Our target is a WD domain, G-beta repeat protein from the Trichostrongylidae family of nematodes.

Target sequence: MDDFHQSLNHQQVSLFSEPVFCLATTSSYVACGSAKPPIVLLPPSDIESERIKVNYPPSSRGVGSMAFSTSGKTLVAGFWDGSIRAFSVKKLTILLYLDLHSETIAQMVWSEVNGDEHLVVASMDEKLSLWKLK

The site is a run of beta strands edged by loops. We approach it with an 83-residue minibinder that makes contact through two helices and a strand.

Starting binder: QQEEEEEELEEALEELAEFRREIAARLIRAIERFIRREEEEGDDLEMFEVEADEDARRVFRRARRATRKAQRAFERRLKKKQQ

Here is the predicted structure of the unmutated complex.
């Protein structure tokens, strides 16, 4: 059993009053997604600071997966309805909306192909998508 | 009773995390093969939908069940807090 995974699960339960379905991290933020809006950003070094809320339409229900861009300036989230949104971390505004998948976005991973970084998206509709983030 | 529900949620999340790792590894390999075949067309925005092979579809189906179980547990927990 990986001690890191066990420790992370216990910390997630004890640190947040709401269940966390998925998370993503940078050096500046931990982003937490649950079964309803909003997505919450908090600094890992100051958990008592006021939490930043990234809102989205409740019709998308919960967050299935998230990833920060390499610079940490953009948060990409995939939702239970299959939609994908990119948000500006600084401005807290939506930058991109994609309506390609019909079921929960289960996983987002980075893949490097021929020196270019791509975000690979997997949905419970048993389909994959690939797109470039700038 | 409530302690058992928390344990079931944690178990579902651990199962989901395991399947997510397995899915990611298989999907990265499938996508990399697909991209190499399609790279010659060269558009700025590339959006591809790829059907999984049978081995990957089996992993997808297991992950779907774990995902739905976790989603239902999360929604139940949030409804209890709202009441």
């Amino acid at each position: 059993m990986d001690d890191f995974h066990q420790s992370l699960n216990h910390q997630q339960v004890s640190l947040f009053s709401e269940p966390v379905f998925c998370l993503a991290t940078t050096s500046s933020y931990v982003a937490c997604g649950s079964a309803k809006p909003p997505i919450v950003l908090l600094p890992p070094s100051d958990i008592e600071s006021e939490r930043i809320k990234v809102n989205y339409p409740p019709s998308s229900r919960g967050v299935g997966s998230m990833a920060f861009s390499t610079s940490g300036k953009t948060l990409v989230a995939g939702f239970w309805d299959g939609s994908i949104r990119a948000f500006s971390v600084k401005k807290l505004t939506i930058l991109l909306y994609l309506d390609l998948h019909s079921e929960t976005i289960a996983q987002m991973v980075w893949s490097e192909v021929n020196g270019d970084e791509h975000l690979v998206v997997a949905s419970m509709d048993e389909k994959l998508s690939l797109w470039k983030l700038k | 009773q409530q302690e058992e529900e928390e344990e079931e949620l944690e178990e579902a999340l651990e199962e989901l995390a395991e399947f997510r790792r397995e899915i990611a590894a298989r999907l990265i390999r499938a996508i990399e093969r697909f991209i190499r075949r399609e790279e010659e067309e060269g558009d700025d925005l590339e959006m591809f939908e790829v059907e999984a092979d049978e081995d990957a579809r089996r992993v997808f189906r297991r992950a779907r069940r774990a995902t739905r179980k976790a989603q239902r547990a999360f929604e139940r927990r949030l409804k209890k807090k709202q009441q």

All structures and outcomes here are computed, not measured, with each effect judged by comparing modelled interfaces. Each mutant is set against the baseline, the best design so far. Positions always refer to the binder, and names such as F21 to the target.

## Mutant 1

We begin with E to L at position 32, T to L at 67 and Q to F at 71. Predicted affinity is lower. The swaps give up hydrogen bonds from position 32 to S111 and from 71 to T104, which may matter, but the mutant has no reliable pose to inspect.

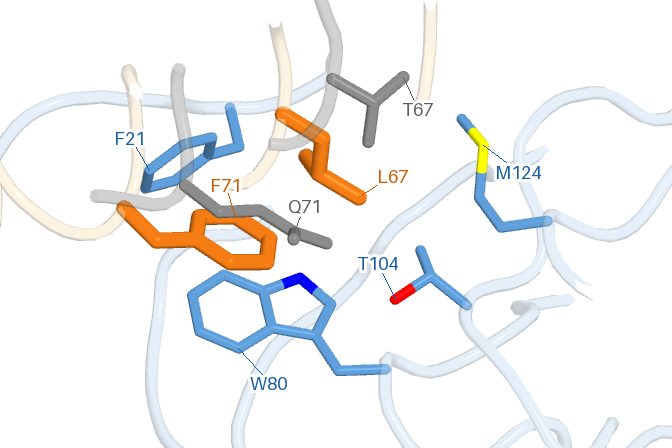
Q to F at 71 and T to L at 67 near F21, W80, T104 and M124, with old side chains gray, new ones orange and target residues blue. Only one of the repeated predictions is pictured each time, with dashes for its possible hydrogen bonds; the description keeps to bonds found in a majority of the models.

## Mutant 2

Next come E to L at position 49, R to M at 64 and E to A at 75, and the calculation disfavors them. The pose is uncertain, but neutral side chains cannot keep the salt bridges from position 49 to K127 and from 64 to E126.

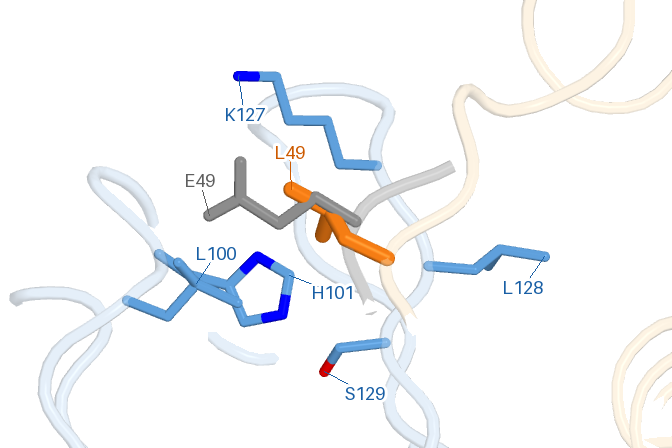
E to L at 49 beside L100, K127 and L128.

## Mutant 3

With A to G at position 24, L to F at 78 and Q to A at 82, predicted affinity is about unchanged. Where leucine grazes E18 and A35, phenylalanine rests against P19, S34, A35 and K36, yet brings no net gain. The baseline stays.

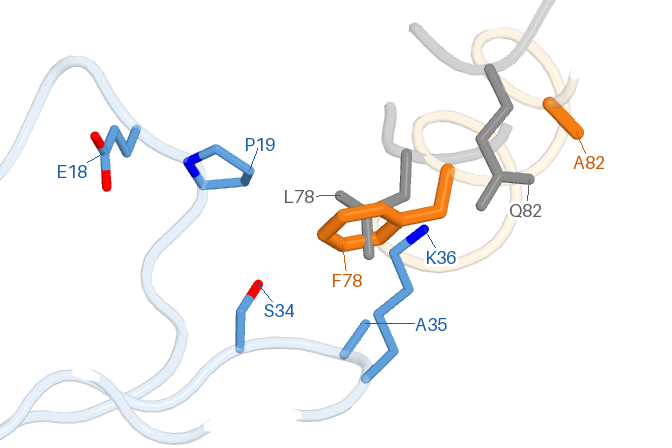
L to F at 78 and Q to A at 82 near P19, S34, A35 and K36.

## Mutant 4

Swapping E to M at position 10, R to N at 61 and R to F at 77 lowers predicted affinity. No convincing pose emerges, and the old contacts explain little: position 77 lies against P19, while the others only brush the target.

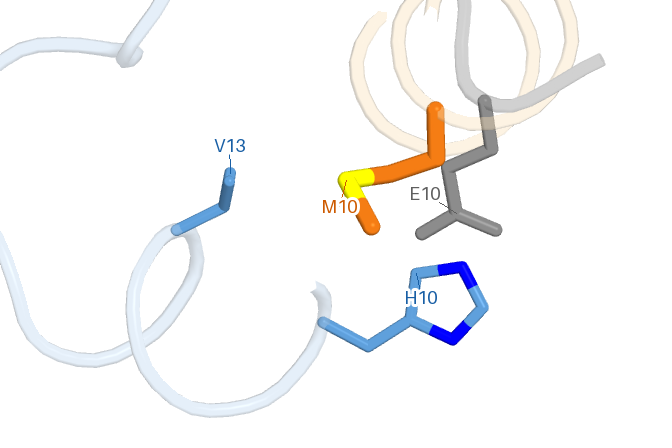
E to M at 10 near H10 and V13.

## Mutant 5

The calculation meets L to G at position 9, R to Y at 20 and I to K at 23, and disfavors the mutant. The baseline arginine at 20 hydrogen-bonds to the backbone of G64 and A106, an arrangement tyrosine is unlikely to copy. With the pose unresolved, that remains an inference.

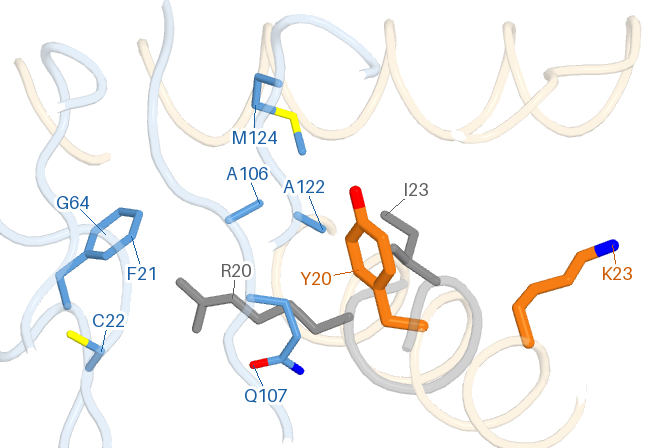
R to Y at 20 and I to K at 23, overlaid on the baseline pose near G64, A106, Q107 and A122.

## Mutant 6

E to D at position 51 and Q to N at 71 give lower predicted affinity. Each swap shortens a side chain by one carbon. The model cannot place this mutant firmly, but position 51 may now fall short of K127, or 71 of W80 and T104.

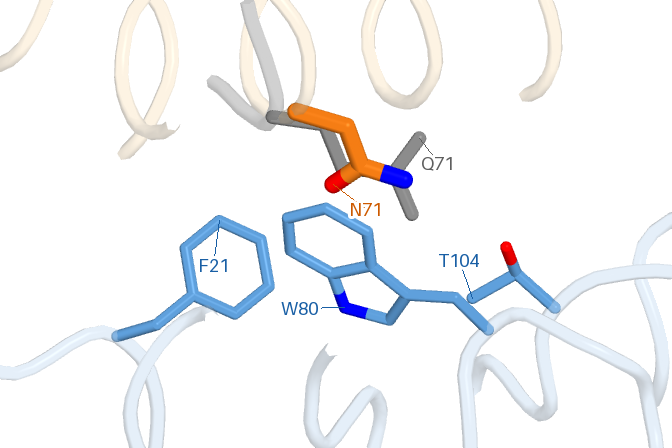
Q to N at 71 beside F21, W80 and T104.

## Mutant 7

Now take L to Q at position 9 and F to H at 60. This pair is disfavored by the calculation. The leucine sits on P19, and the phenylalanine against A122, E126 and L128. More polar replacements plausibly weaken that packing, though no dependable pose confirms it.

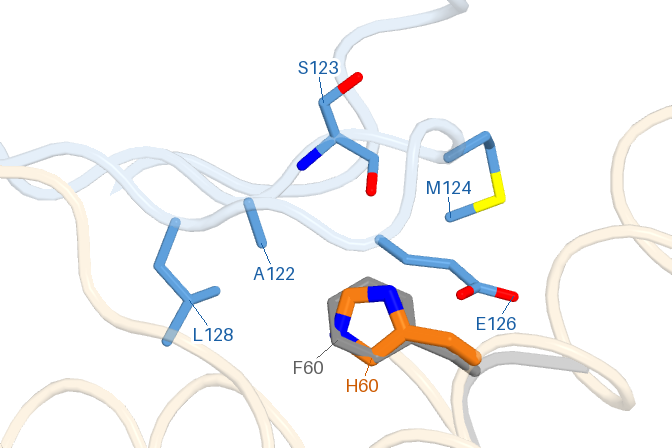
F to H at 60 among A122, M124, E126 and L128.

## Mutant 8

For F to V at position 48 and F to L at 74, predicted affinity is higher. Position 48 trades packing on L130 for a backbone hydrogen bond to it, consistent with valine's preference for strands. Leucine at 74 keeps P19 and A35 and adds F21 and S34, perhaps fitting better than a rigid ring. We cannot divide the credit, and both swaps enter the baseline.

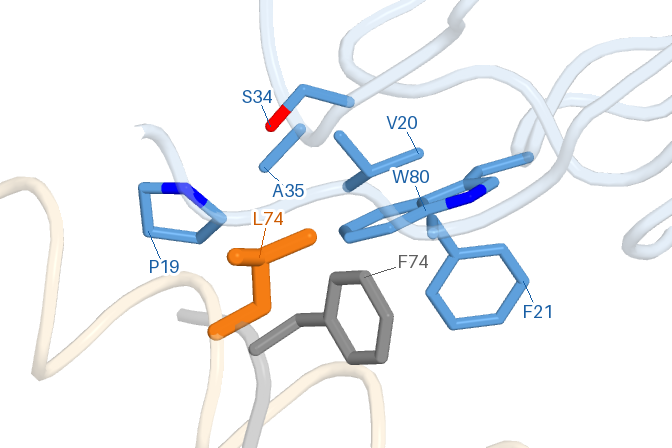
F to L at 74 among P19, F21, S34 and A35.

## Mutant 9

L to T at position 9 and K to A at 81 leave predicted affinity much the same. A light touch on P19 and a salt bridge to E18 disappear, so both seem dispensable. Neither swap is kept.

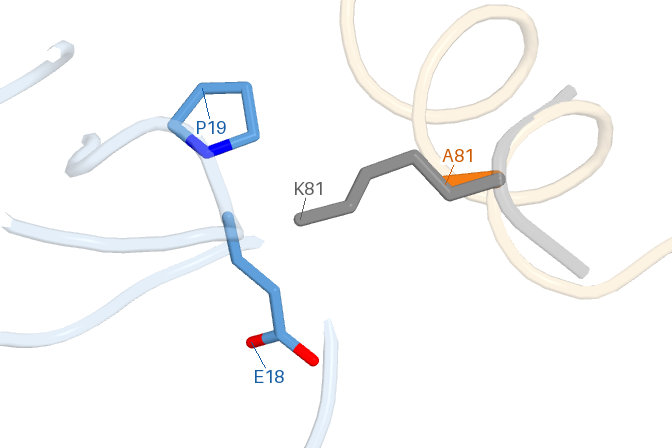
K to A at 81 near E18 and P19.

## Mutant 10

Here we have R to M at position 20, R to Y at 64 and E to K at 75. Predicted affinity is far lower, with no trustworthy pose. Both arginines donate hydrogen bonds to the target's backbone, and the one at 64 also pairs with E103 and E126. At 75, a salt bridge to R61 becomes a possible repulsion. Any of these could contribute.

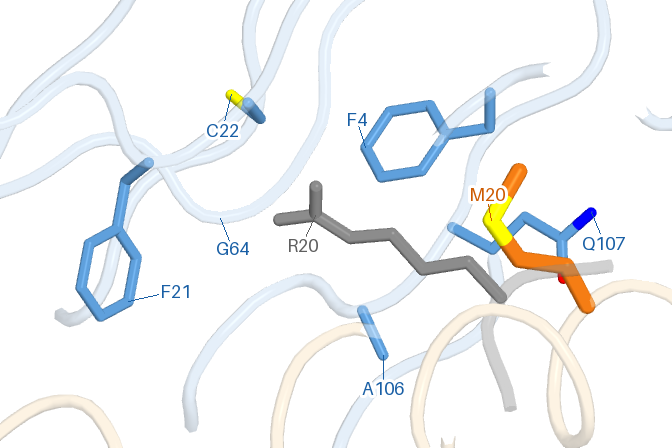
R to M at 20 near F21, G64, A106 and Q107.

## Mutant 11

With E to S at position 49 and Q to M at 71, the calculation has no clear preference. The K127 salt bridge and T104 hydrogen bond go, while methionine still lies against F21 and W80. Those polar contacts look optional, and a long, flexible side chain may be what suits 71. We keep the baseline.

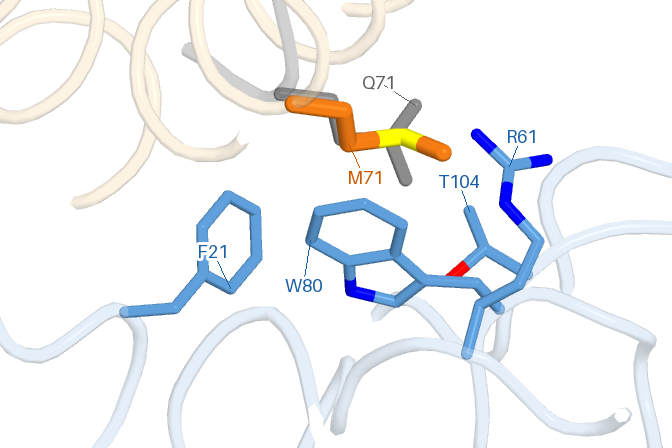
Q to M at 71 beside F21, W80 and T104.

## Mutant 12

L to E at position 16 and I to N at 35 bring predicted affinity down. The leucine covers F21, and the isoleucine V113 and H118. The new pose is unclear, but polar groups probably serve these packing contacts poorly.

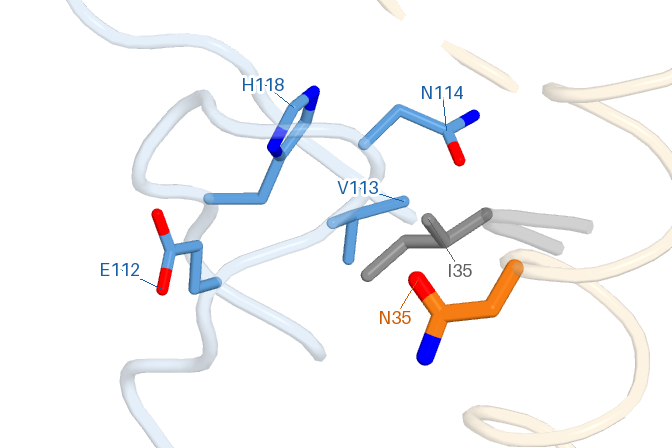
I to N at 35 near V113, N114 and H118.

## Mutant 13

Combine L to K at position 27 with E to D at 39, and the mutant is strongly disfavored by the calculation. Lacking a credible pose, we can only suspect the cost of burying a charge against A122 and L128. Aspartate may also miss the hydrogen bond from 39 to N114.

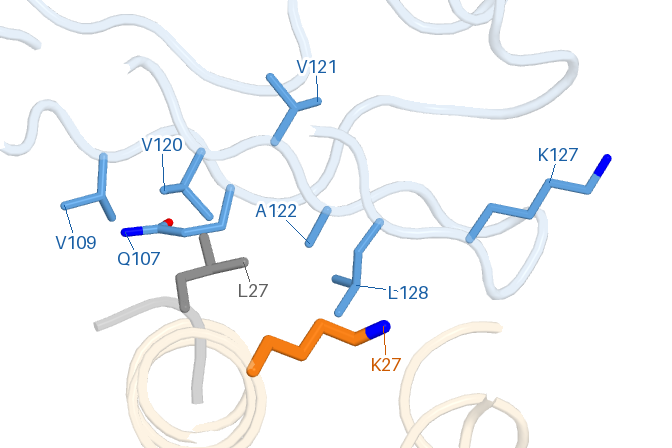
L to K at 27 among V109, V120, A122 and L128.

## Mutant 14

A to E at position 63 and E to Q at 75 yield lower predicted affinity and a doubtful pose. A larger, charged side chain may crowd M124 where alanine fits, and glutamine cannot keep the salt bridge from 75 to R61.

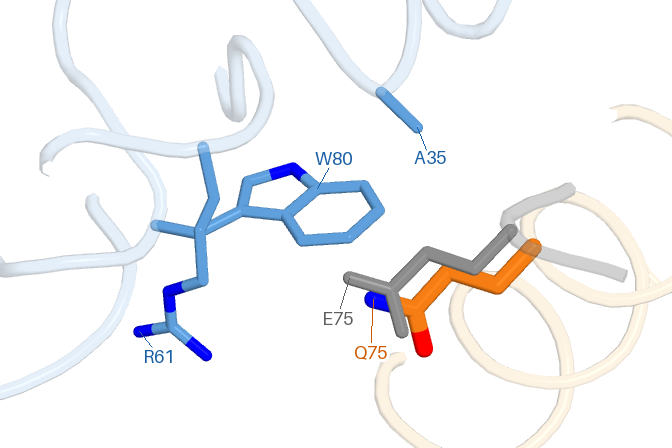
E to Q at 75 near A35, R61 and W80.

## Mutant 15

We turn to L to M at position 27, I to L at 28 and I to N at 31. Predicted affinity is far higher. Leucine at 27 contacts A122 and L128, whereas methionine spreads across Q107, M108, V109, V120, V121 and A122, suggesting that a flexible, uncharged chain suits this largely hydrophobic surface. Position 28 picks up V109, and 31 adds H118 and L130 to its contact with V120. No swap is tested alone, and all three join the baseline.

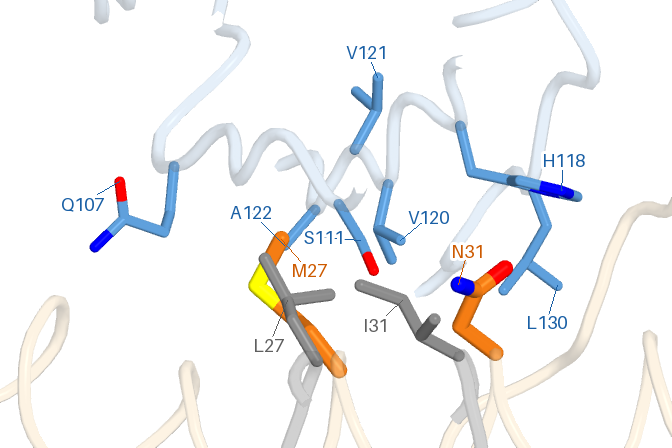
L to M at 27 and I to N at 31 near Q107, H118, V120, A122 and L130.

## Mutant 16

After A to I at position 24 and L to Q at 78, predicted affinity holds roughly level. Isoleucine gains packing on Q107, while position 78 draws back from E18, A35 and K36. The effects may cancel, and the baseline stands.

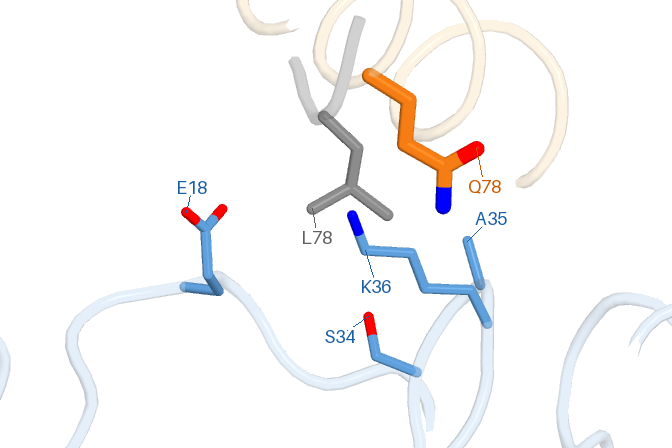
L to Q at 78 near E18, A35 and K36.

## Mutant 17

R to K at position 57 and T to Q at 67 are neither favored nor disfavored by the calculation. Lysine touches E126 without arginine's salt bridge, while glutamine extends beyond T104 to F21 and M124. Neither is carried forward.

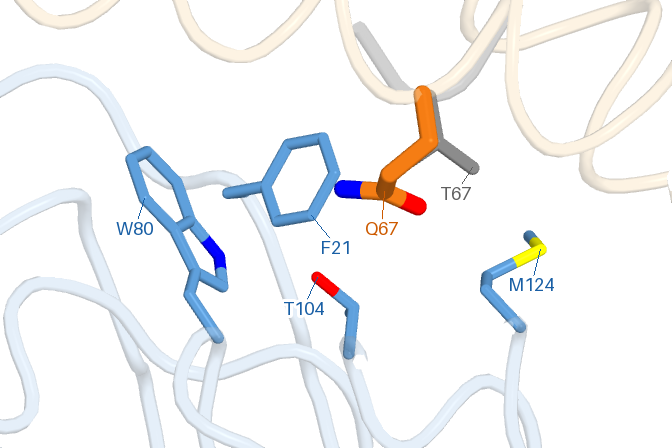
T to Q at 67 among F21, T104 and M124.

## Mutant 18

With R to A at position 64 and K to R at 81, predicted affinity falls. Alanine loses the salt bridges to E103 and E126 and the hydrogen bond to M124's backbone, and position 68 also parts from E103. Position 81 loses its bridge to E18, but mutant 9 tolerates that, so 64 is the likelier cause.

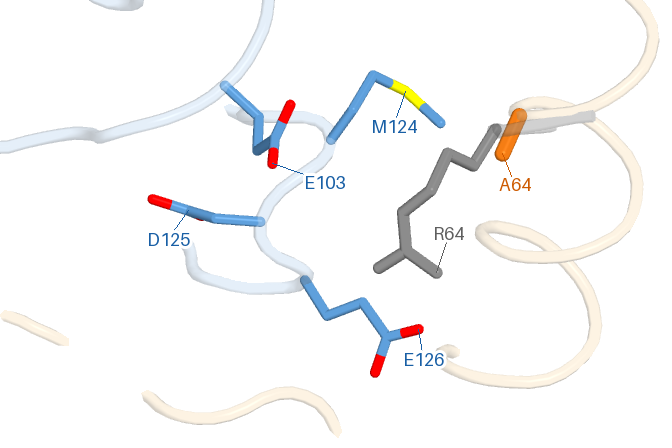
R to A at 64 near E103, M124 and E126.

## What the target asks for

The best design is mutant 15, which also carries the swaps of mutant 8. Its modelled interface is confident, and its predicted affinity is far above the start's.

Final binder: QQEEEEEELEEALEELAEFRREIAARMLRANERFIRREEEEGDDLEMVEVEADEDARRVFRRARRATRKAQRALERRLKKKQQ

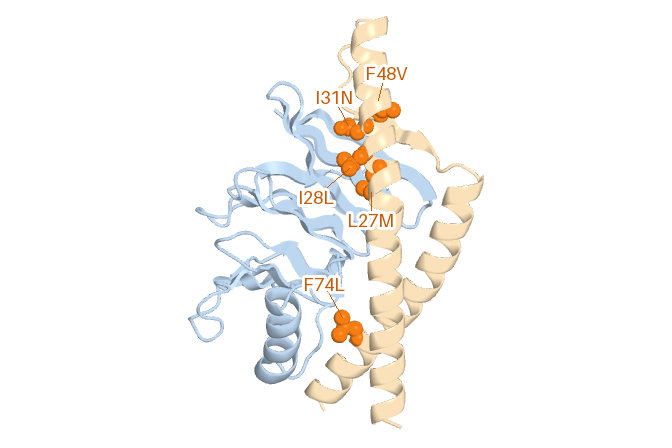
The final complex, with the target pale blue, the binder pale orange and side chains that differ from the start as orange spheres.

The predictions favor methionine at 27, leucine at 28 and asparagine at 31 together over the strands around V109 and V120. They favor valine at 48, pairing with L130's backbone, together with leucine at 74 between P19 and A35. They also support keeping arginine at 20 for the target's backbone and at 64 for E103 and E126, hydrophobic side chains at 16, 35 and 60, a long, flexible one at 71 and glutamate at 75. Positions 24 and 78 look more forgiving.

The changes to avoid appear to be new charges at 16, 27 or 63 and loss of the arginine at 20 or 64. Since swaps always come in groups, these preferences are inferences, and whether any design really binds remains unknown.